User: The target is a ubiquinone biosynthesis O-methyltransferase from Spirochaetota: MSEWFEDETFWITYAPLMFDEVRWAEVKTSVDNILKLAPIGPGAPVLDICCGVGRHTSEFARRGFAVTGVDITQAYLDAAKETAAGAPIQPEFIHQDVRHFLRPKSFKLCLNLFASFGYFGNPRDDLLVLKNCARNLSPGGWFILETLGKEVEARDFLVTEEFERGGWQVRTEYEVVDDWEGVRNRWILRDGDKVVDRSFVLRLYSALEMKTALREAGFTQIDIFGGLDGRPYDQNALSLVARAAVK

The starting nanobody, numbered sequentially, is: QVQLVESGGGLVQPGGSLRLSCAASGRNFRINTMYLLAWFRQAPGQGLEAVATIFTEGGSTYYADSVKGRFTISRDNSKNTLYLQMNSLRAEDTAVYYCAAEDPLRPGREYWGQGTLVTVSS

A model of the two together, with the target as the first chain:
């Protein structure tokens, strides 16, 4: 039986909720901010872990970087290849479980964006991903991680939401589990008689827990921000953004 | 519950100005904790068009080519309010204007106002 994050049907259904022109506009701003936090030279090799439909991968590639995008969902990678078709350097898209992706010392920048960290259901696998990100960076390379942050999610916590998106009627339910170590997410999508009902736990990291995990994974120069713009991680944070380097 | 409420629409002559406001309310809802804030418009018989966007990370802005140089998006975090200053209005600016707030890290946390009508009549 496959893990919930390997459920391609769920991720294909989820994808229509994530595409619109507004989201593409925000990708350009996000890439600008990432390059301010982690300056890298022109054409540098960039790794995009859990790249999804490749919005960030494509934007970096359009700017002339040599980008490798990794995702477990083939349908997302197929969409990502179409999106990147005009870039000066075509990205490499790899269909693989990120826990097993290893190209030692091959990248100047490694990204884990869009709250894609913490969905394996145990901290050992989370740490393995971080260790592999560190191993994949050349000396002086940067890692950027963007996630919800335990403190931010607790501030903004909602129990349920209902909305319409991509032709689906959507109900989401959220439950704190394991003393705030995670939040159970239940997504119920309805289109007439067609129902998709999927649940998963997203693990939450506090700023201290994230710094601890990054140190254990072998990173140095660890900084926590409240957004990709480098704002402080405080009550006005948008998210938890970690920036770390390897020696 | 979160509410976004637009105001400031109305009838204006070509070349005139209007300032739209979008007041946000709701327990624990702050516009400065959203990833982006935007104004959209929908002219009669047309699709929805993104007019102006402000990204709260760094405060950068984007405008549709049709309004660049004439419209200015801004916000006042202390008043929890988004603004659109519309100058040098043209007949083609006639539309229902909507404000929106979005947090892309939390799917389903996308908020829209009910809209305010702007009519530019020669």
């Amino acid at each position: 039986m496959s893990e919930w994050f390997e459920d391609e049907t769920f991720w294909i259904t989820y994808a229509p909720l994530m595409f619109d022109e507004v989201r593409w506009a925000e990708v350009k701003t996000s890439v600008d901010n990432i390059l301010k936090l982690a300056p890298i030279g022109p054409g540098a090799p960039v790794l995009d872990i859990c790249c999804g439909v490749g919005r960030h991968t494509s934007e970096f590639a359009r700017r002339g970087f040599a980008v490798t995008g990794v995702d477990i969902t083939q349908a997302y990678l197929d969409a990502a290849k179409e999106t990147a078709a005009g870039a000066p350097i075509q990205p490499e898209f790899i269909h693989q479980d990120v826990r097993h992706f290893l190209r030692p010392k091959s990248f100047k920048l490694c990204l884990n964006l869009f709250a894609s960290f913490g969905y394996f259901g145990n901290p050992r696998d989370d740490l393995l991903v971080l260790k592999n990100c560190a191993r994949n960076l050349s000396p002086g390379g940067w890692f950027i991680l963007e996630t919800l942050g335990k403190e931010v999610e607790a501030r903004d916590f909602l129990v349920t939401e209902e909305f319409e998106r991509g032709g689906w009627q959507v109900r989401t339910e959220y439950e704190v589990v394991d003393d705030w170590e995670g939040v159970r997410n239940r997504w119920i999508l309805r289109d007439g008689d067609k129902v998709v009902d999927r649940s998963f736990v997203l693990r939450l990291y506090s700023a201290l827990e994230m710094k601890t995990a990054l140190r254990e994974a072998g990173f140095t120069q660890i900084d926590i921000f409240g957004g990709l713009d480098g704002r402080p991680y405080d009550q006005n944070a948008l998210s938890l953004v970690a920036r770390a380097a390897v020696k | 519950q979160v509410q976004l409420v637009e105001s400031g629409g109305g009838l204006v002559q070509p070349g005139g100005s209007l300032r739209l406001s979008c007041a946000a309310s709701g327990r624990n809802f702050r516009i400065n904790t959203m990833y982006l804030l935007a104004w959209f418009r929908q002219a009669p018989g047309q699709g929805l068009e993104a007019v102006a966007t402000i990204f709260t990370e760094g405060g950068s802005t984007y405008y549709a080519d049709s309004v660049k140089g004439r419209f200015t998006i801004s916000r006042d975090n202390s008043k929890n309010t988004l603004y659109l200053q519309m100058n040098s209005l043209r007949a083609e600016d006639t539309a229902v204007y909507y404000c929106a707030a979005e947090d892309p890290l939390r799917p389903g946390r996308e908020y829209w106002g009910q809209g305010t009508l702007v009519t530019v009549s020669s």

All structures and changes in binding here are predictions, not measurements.

What does E57D do in the nanobody's CDR2?

Advisor: Predicted affinity is lower. Binder E57 lies against target G227, L228, D229 and L238 and hydrogen bonds to the L228 backbone. Aspartate keeps the charge but may be too short to reach, although the variant has no reliable pose to confirm this.

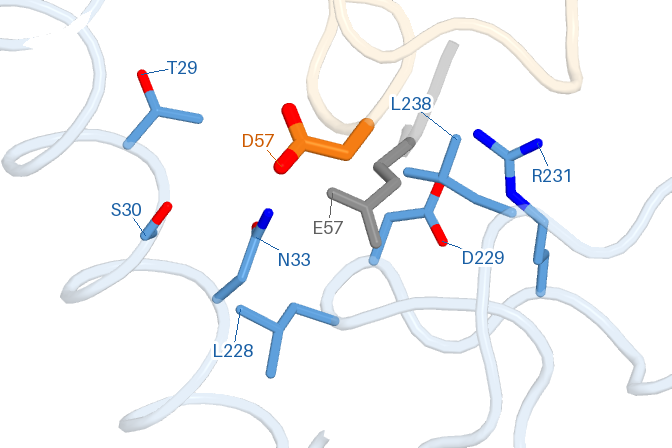
E57D is shown near target L228, D229 and L238, with the old side chain gray, the new one orange and target residues blue. These views use one predicted model apiece and draw its polar contacts as dashes; some don't hold up in repeat predictions, and the text doesn't count them.

User: What about R109N in CDR3?

Advisor: This substitution is computed to be unfavorable. Binder R109 forms a salt bridge with target E153, hydrogen bonds to the D156 backbone and touches L158. The variant cannot be placed confidently, but a short, neutral asparagine probably serves this acidic patch poorly.

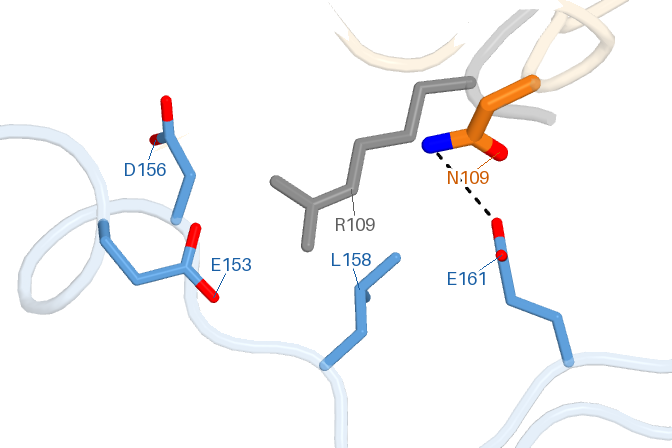
R109N is shown with target E153, D156, L158 and E161.

User: How does Y35H in CDR1 fare?

Advisor: By the model, it is far more likely to bind, and it becomes the reference. Binder Y35 contacts target E26 and hydrogen bonds to S30, whereas H35 rests against target L238. Binder Y62 also gains contact with target A25. The smaller ring may let the nanobody settle more comfortably.

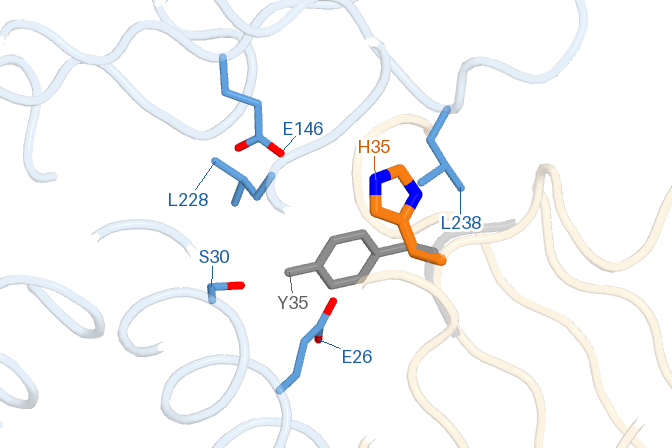
Y35H appears among target E26, S30 and L238.

User: With H35 in place, what does R106S do?

Advisor: Predicted affinity is much lower. In CDR3, R106 lies along target L148 and pairs with E153. Serine offers neither the long chain nor the positive charge, a plausible explanation, though no dependable pose emerges.

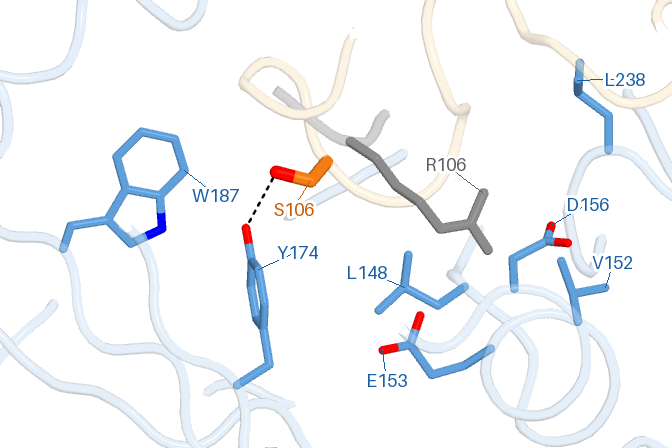
R106S is shown with target L148, E153 and D156.

User: And its neighbor, P107D?

Advisor: That is computed to be strongly unfavorable. Binder P107 sits against the aromatic rings of target Y14 and W187. The variant's placement is uncertain, but aspartate presumably brings charge to a nonpolar contact while removing proline's restraint on the loop.

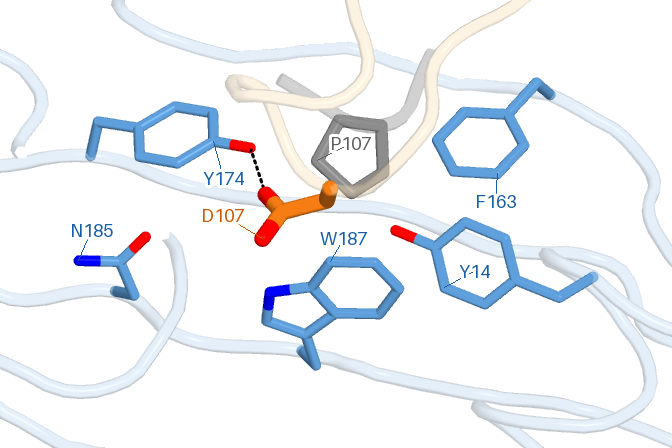
P107D appears beside target Y14, F163 and W187.

User: What happens when T56N in CDR2 comes with E102G in CDR3?

Advisor: Predicted affinity is higher, and both substitutions enter the reference. Binder position 56 keeps its backbone hydrogen bond to target R231, while G102 gives up a salt bridge to target R23.

Elsewhere, binder E57 no longer sits close to the like charge of target D229. Binder R109 gains a salt bridge to target D156, losing its bond to that residue's backbone and its pairing with target E161. These rearrangements may help, but neither substitution can be credited alone.

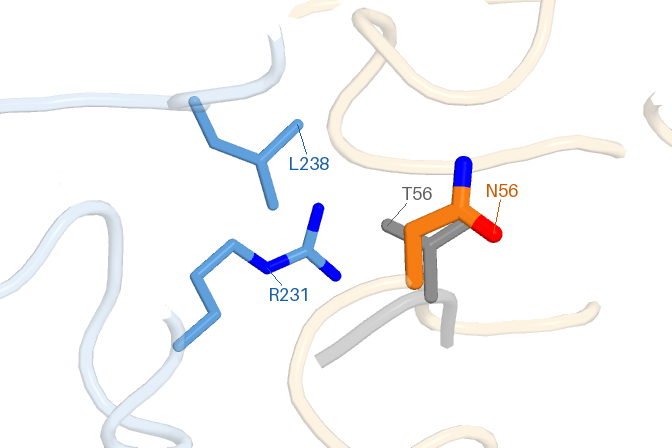
T56N is shown with target R231 and L238.

User: How about R106A with G108P, both in CDR3?

Advisor: The model makes this pair far less likely to bind. Binder A106 only grazes the target, losing arginine's salt bridge to E153 and hydrogen bond to the L148 backbone. Binder P108 gains contact with target W187, but binder D103 approaches the like charge of target D156. Losing arginine fits the R106S result, although proline may also contribute.

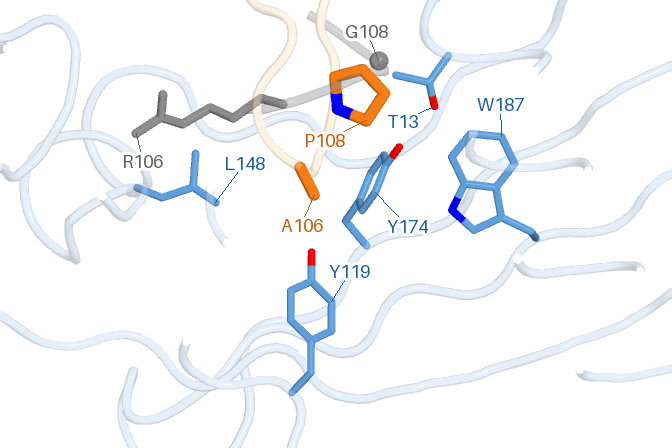
R106A and G108P appear near target L148 and W187, with the old binder overlaid on the new pose.

User: What comes of L36Y in CDR1 with P104V in CDR3?

Advisor: Predicted affinity is essentially unchanged, so the reference stays. Binder Y36 makes fuller contact with target V22. Binder V104 keeps proline's contacts with target E26 and F114, and its backbone hydrogen bonds to R23. Losses may offset these gains: binder H35 loses a hydrogen bond to the target L238 backbone, and binder Y62 leaves target A25.

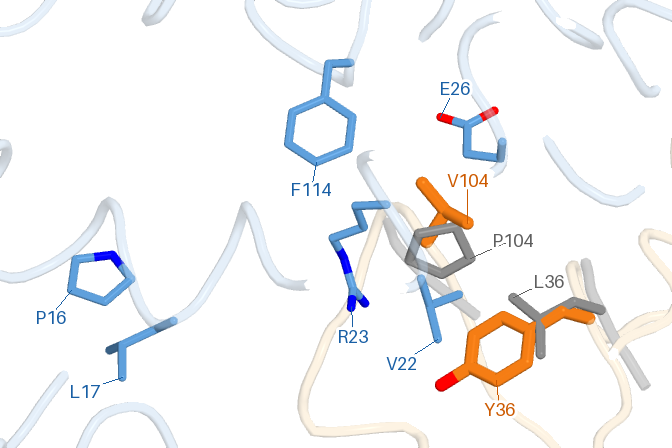
L36Y and P104V are shown with target V22, R23, E26 and F114.

User: What does F55S do in CDR2?

Advisor: It is computed to be unfavorable. Binder F55 spreads across V22, A25, E26 and T29 on a target helix. Serine hydrogen bonds to target E26, which apparently cannot replace the ring's broad coverage.

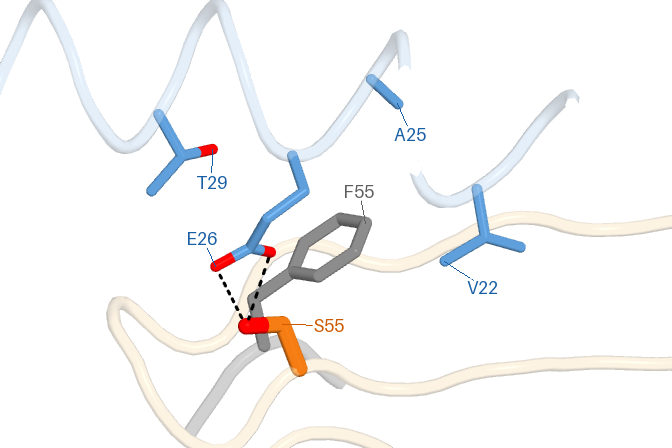
F55S appears against target V22, A25, E26 and T29.

User: And if R30Y in CDR1 accompanies F55S?

Advisor: Predicted affinity falls far below the reference. Binder S55 again bonds to target E26. Binder R30, despite lying near positive target R155, hydrogen bonds to target N236 and the Q235 backbone, while Y30 finds no lasting contact. Since F55S alone costs less, losing those bonds probably adds to the damage.

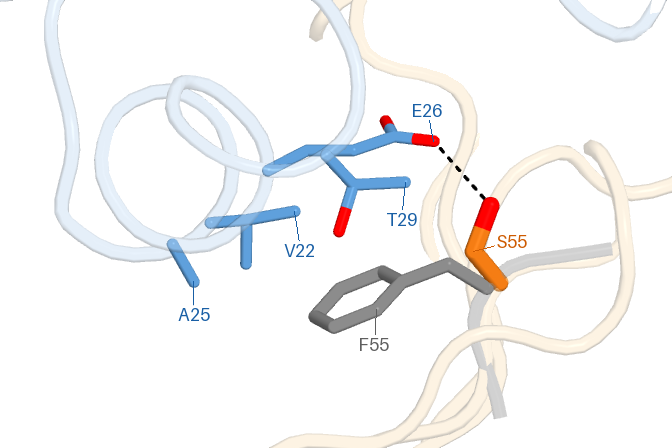
F55S from this pair is shown with target V22, A25, E26 and T29.

User: What about T33S in CDR1 together with E57R?

Advisor: This step is computed to be very unfavorable. Binder R57 turns a like-charge encounter with target E146 into a salt bridge, but loses contact with target G227, D229 and L238, along with the bond to the L228 backbone. Binder S33 retains little of threonine's contact with target R155. Fit may matter more than charge matching here, though the two effects are not separated.

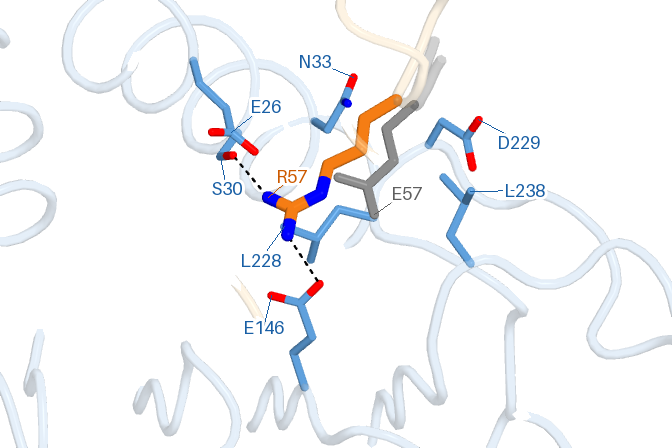
E57R appears among target E146, L228, D229 and L238.

User: How does H35A compare with the reference?

Advisor: It is less likely to bind, by the model. Binder H35 touches target L238 and hydrogen bonds to its backbone, while alanine hardly reaches it. With tyrosine also poorer, the site seems to suit a medium-sized polar ring.

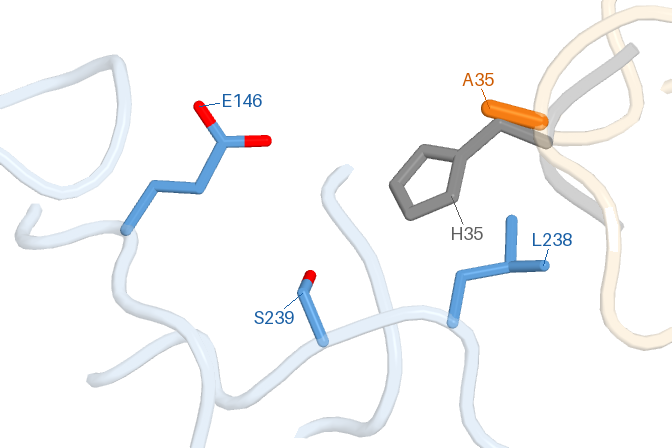
H35A is shown with target E146, L238 and S239.

User: What does F55N give?

Advisor: It gives lower predicted affinity. Binder N55 touches and hydrogen bonds to target E26 but gives up V22, A25 and T29. As with serine, a local polar bond seems a poor exchange for the ring.

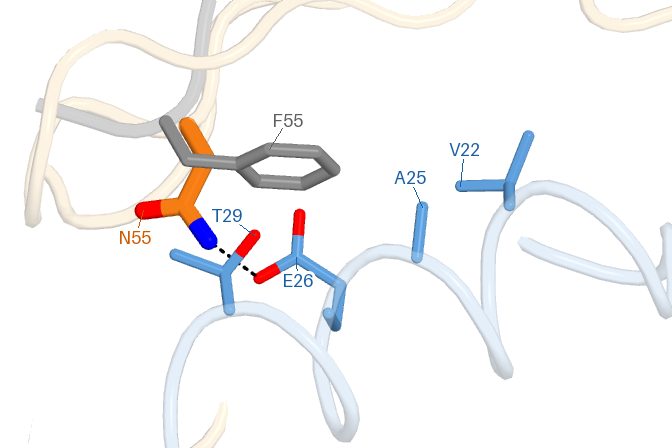
F55N appears beside target V22, A25, E26 and T29.

User: And F55L?

Advisor: Leucine is also computed to be unfavorable. It keeps contact with target E26 and T29 but misses V22 and A25. Hydrophobicity alone appears insufficient, since all three replacements cover less of the helix than phenylalanine.

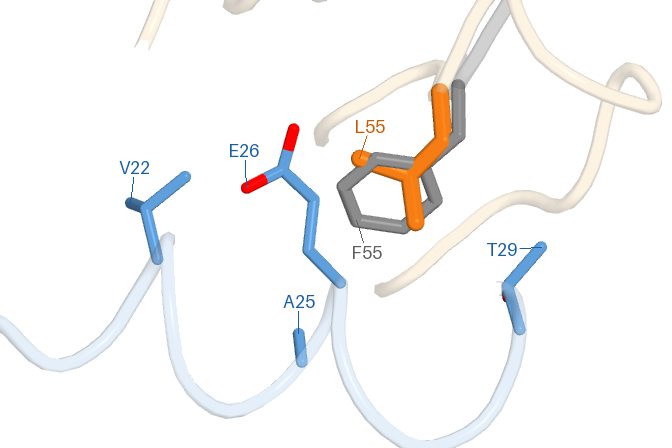
F55L is shown against target V22, A25, E26 and T29.

User: What happens with R106H and E110D in CDR3?

Advisor: Predicted affinity drops sharply. Binder H106 still touches target L148, but a hydrogen bond replaces the salt bridge to E153. Binder D110 keeps the pairing with target R165 and adds one with R23. The earlier replacements of arginine make R106H the likelier cause, though this step does not isolate it.

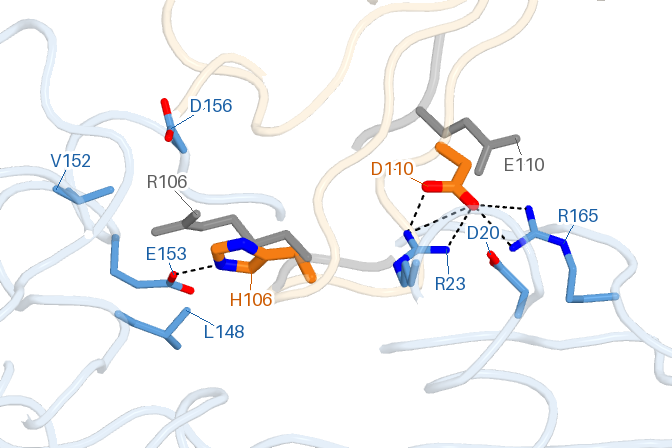
R106H and E110D appear with target R23, L148, E153 and R165.

User: What does P104R do?

Advisor: The substitution is computed to be favorable and joins the reference. Binder R104 preserves proline's contacts with target E26 and F114 and adds salt bridges to E26 and E146. Positive charge between these acids plausibly outweighs the loss of binder H35's hydrogen bond to the target L238 backbone.

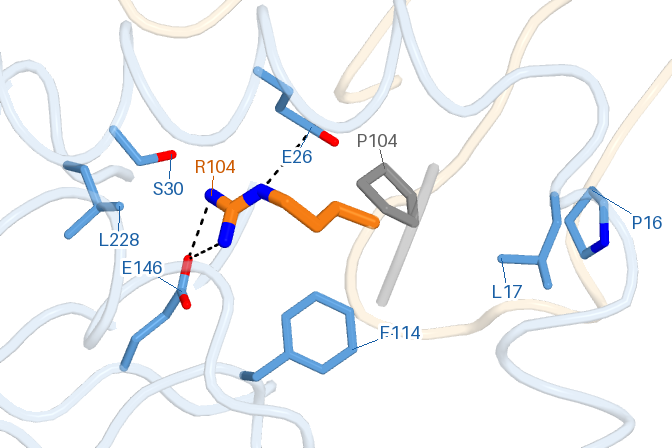
P104R is shown among target E26, F114 and E146.

User: Which design ranks highest, and what does this target want from a binder?

Advisor: The best design carries Y35H, T56N, E102G and P104R, with a confidently modelled interface and much higher predicted affinity than the start: QVQLVESGGGLVQPGGSLRLSCAASGRNFRINTMHLLAWFRQAPGQGLEAVATIFNEGGSTYYADSVKGRFTISRDNSKNTLYLQMNSLRAEDTAVYYCAAGDRLRPGREYWGQGTLVTVSS

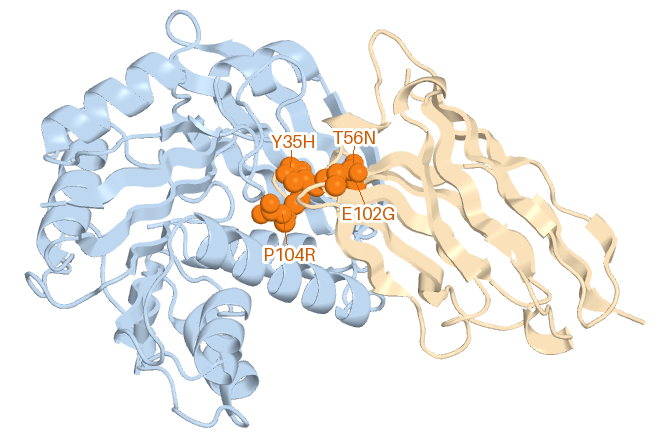
The whole complex shows the target in pale blue and the binder in pale orange, with side chains that differ from the start as orange spheres.

The predictions favor long, positive side chains in CDR3 facing the target's acids: binder R104 at target E26 and E146, R106 at E153 and D156, and R109 at D156. They also favor close packing, with binder F55 spanning the target helix around A25, a compact histidine at 35 beside target L238, and glutamate at 57 along the target loop around L228. Binder R30 and P107 appear worth keeping, while N56 and G102 are supported only as a pair.

The predictions disfavor shortening the arginines at binder positions 106 and 109, putting aspartate at 57 or 107, shrinking the ring at 55, or using tyrosine or alanine at 35. A new salt bridge or hydrogen bond looks most useful when the side chain also keeps its existing packing.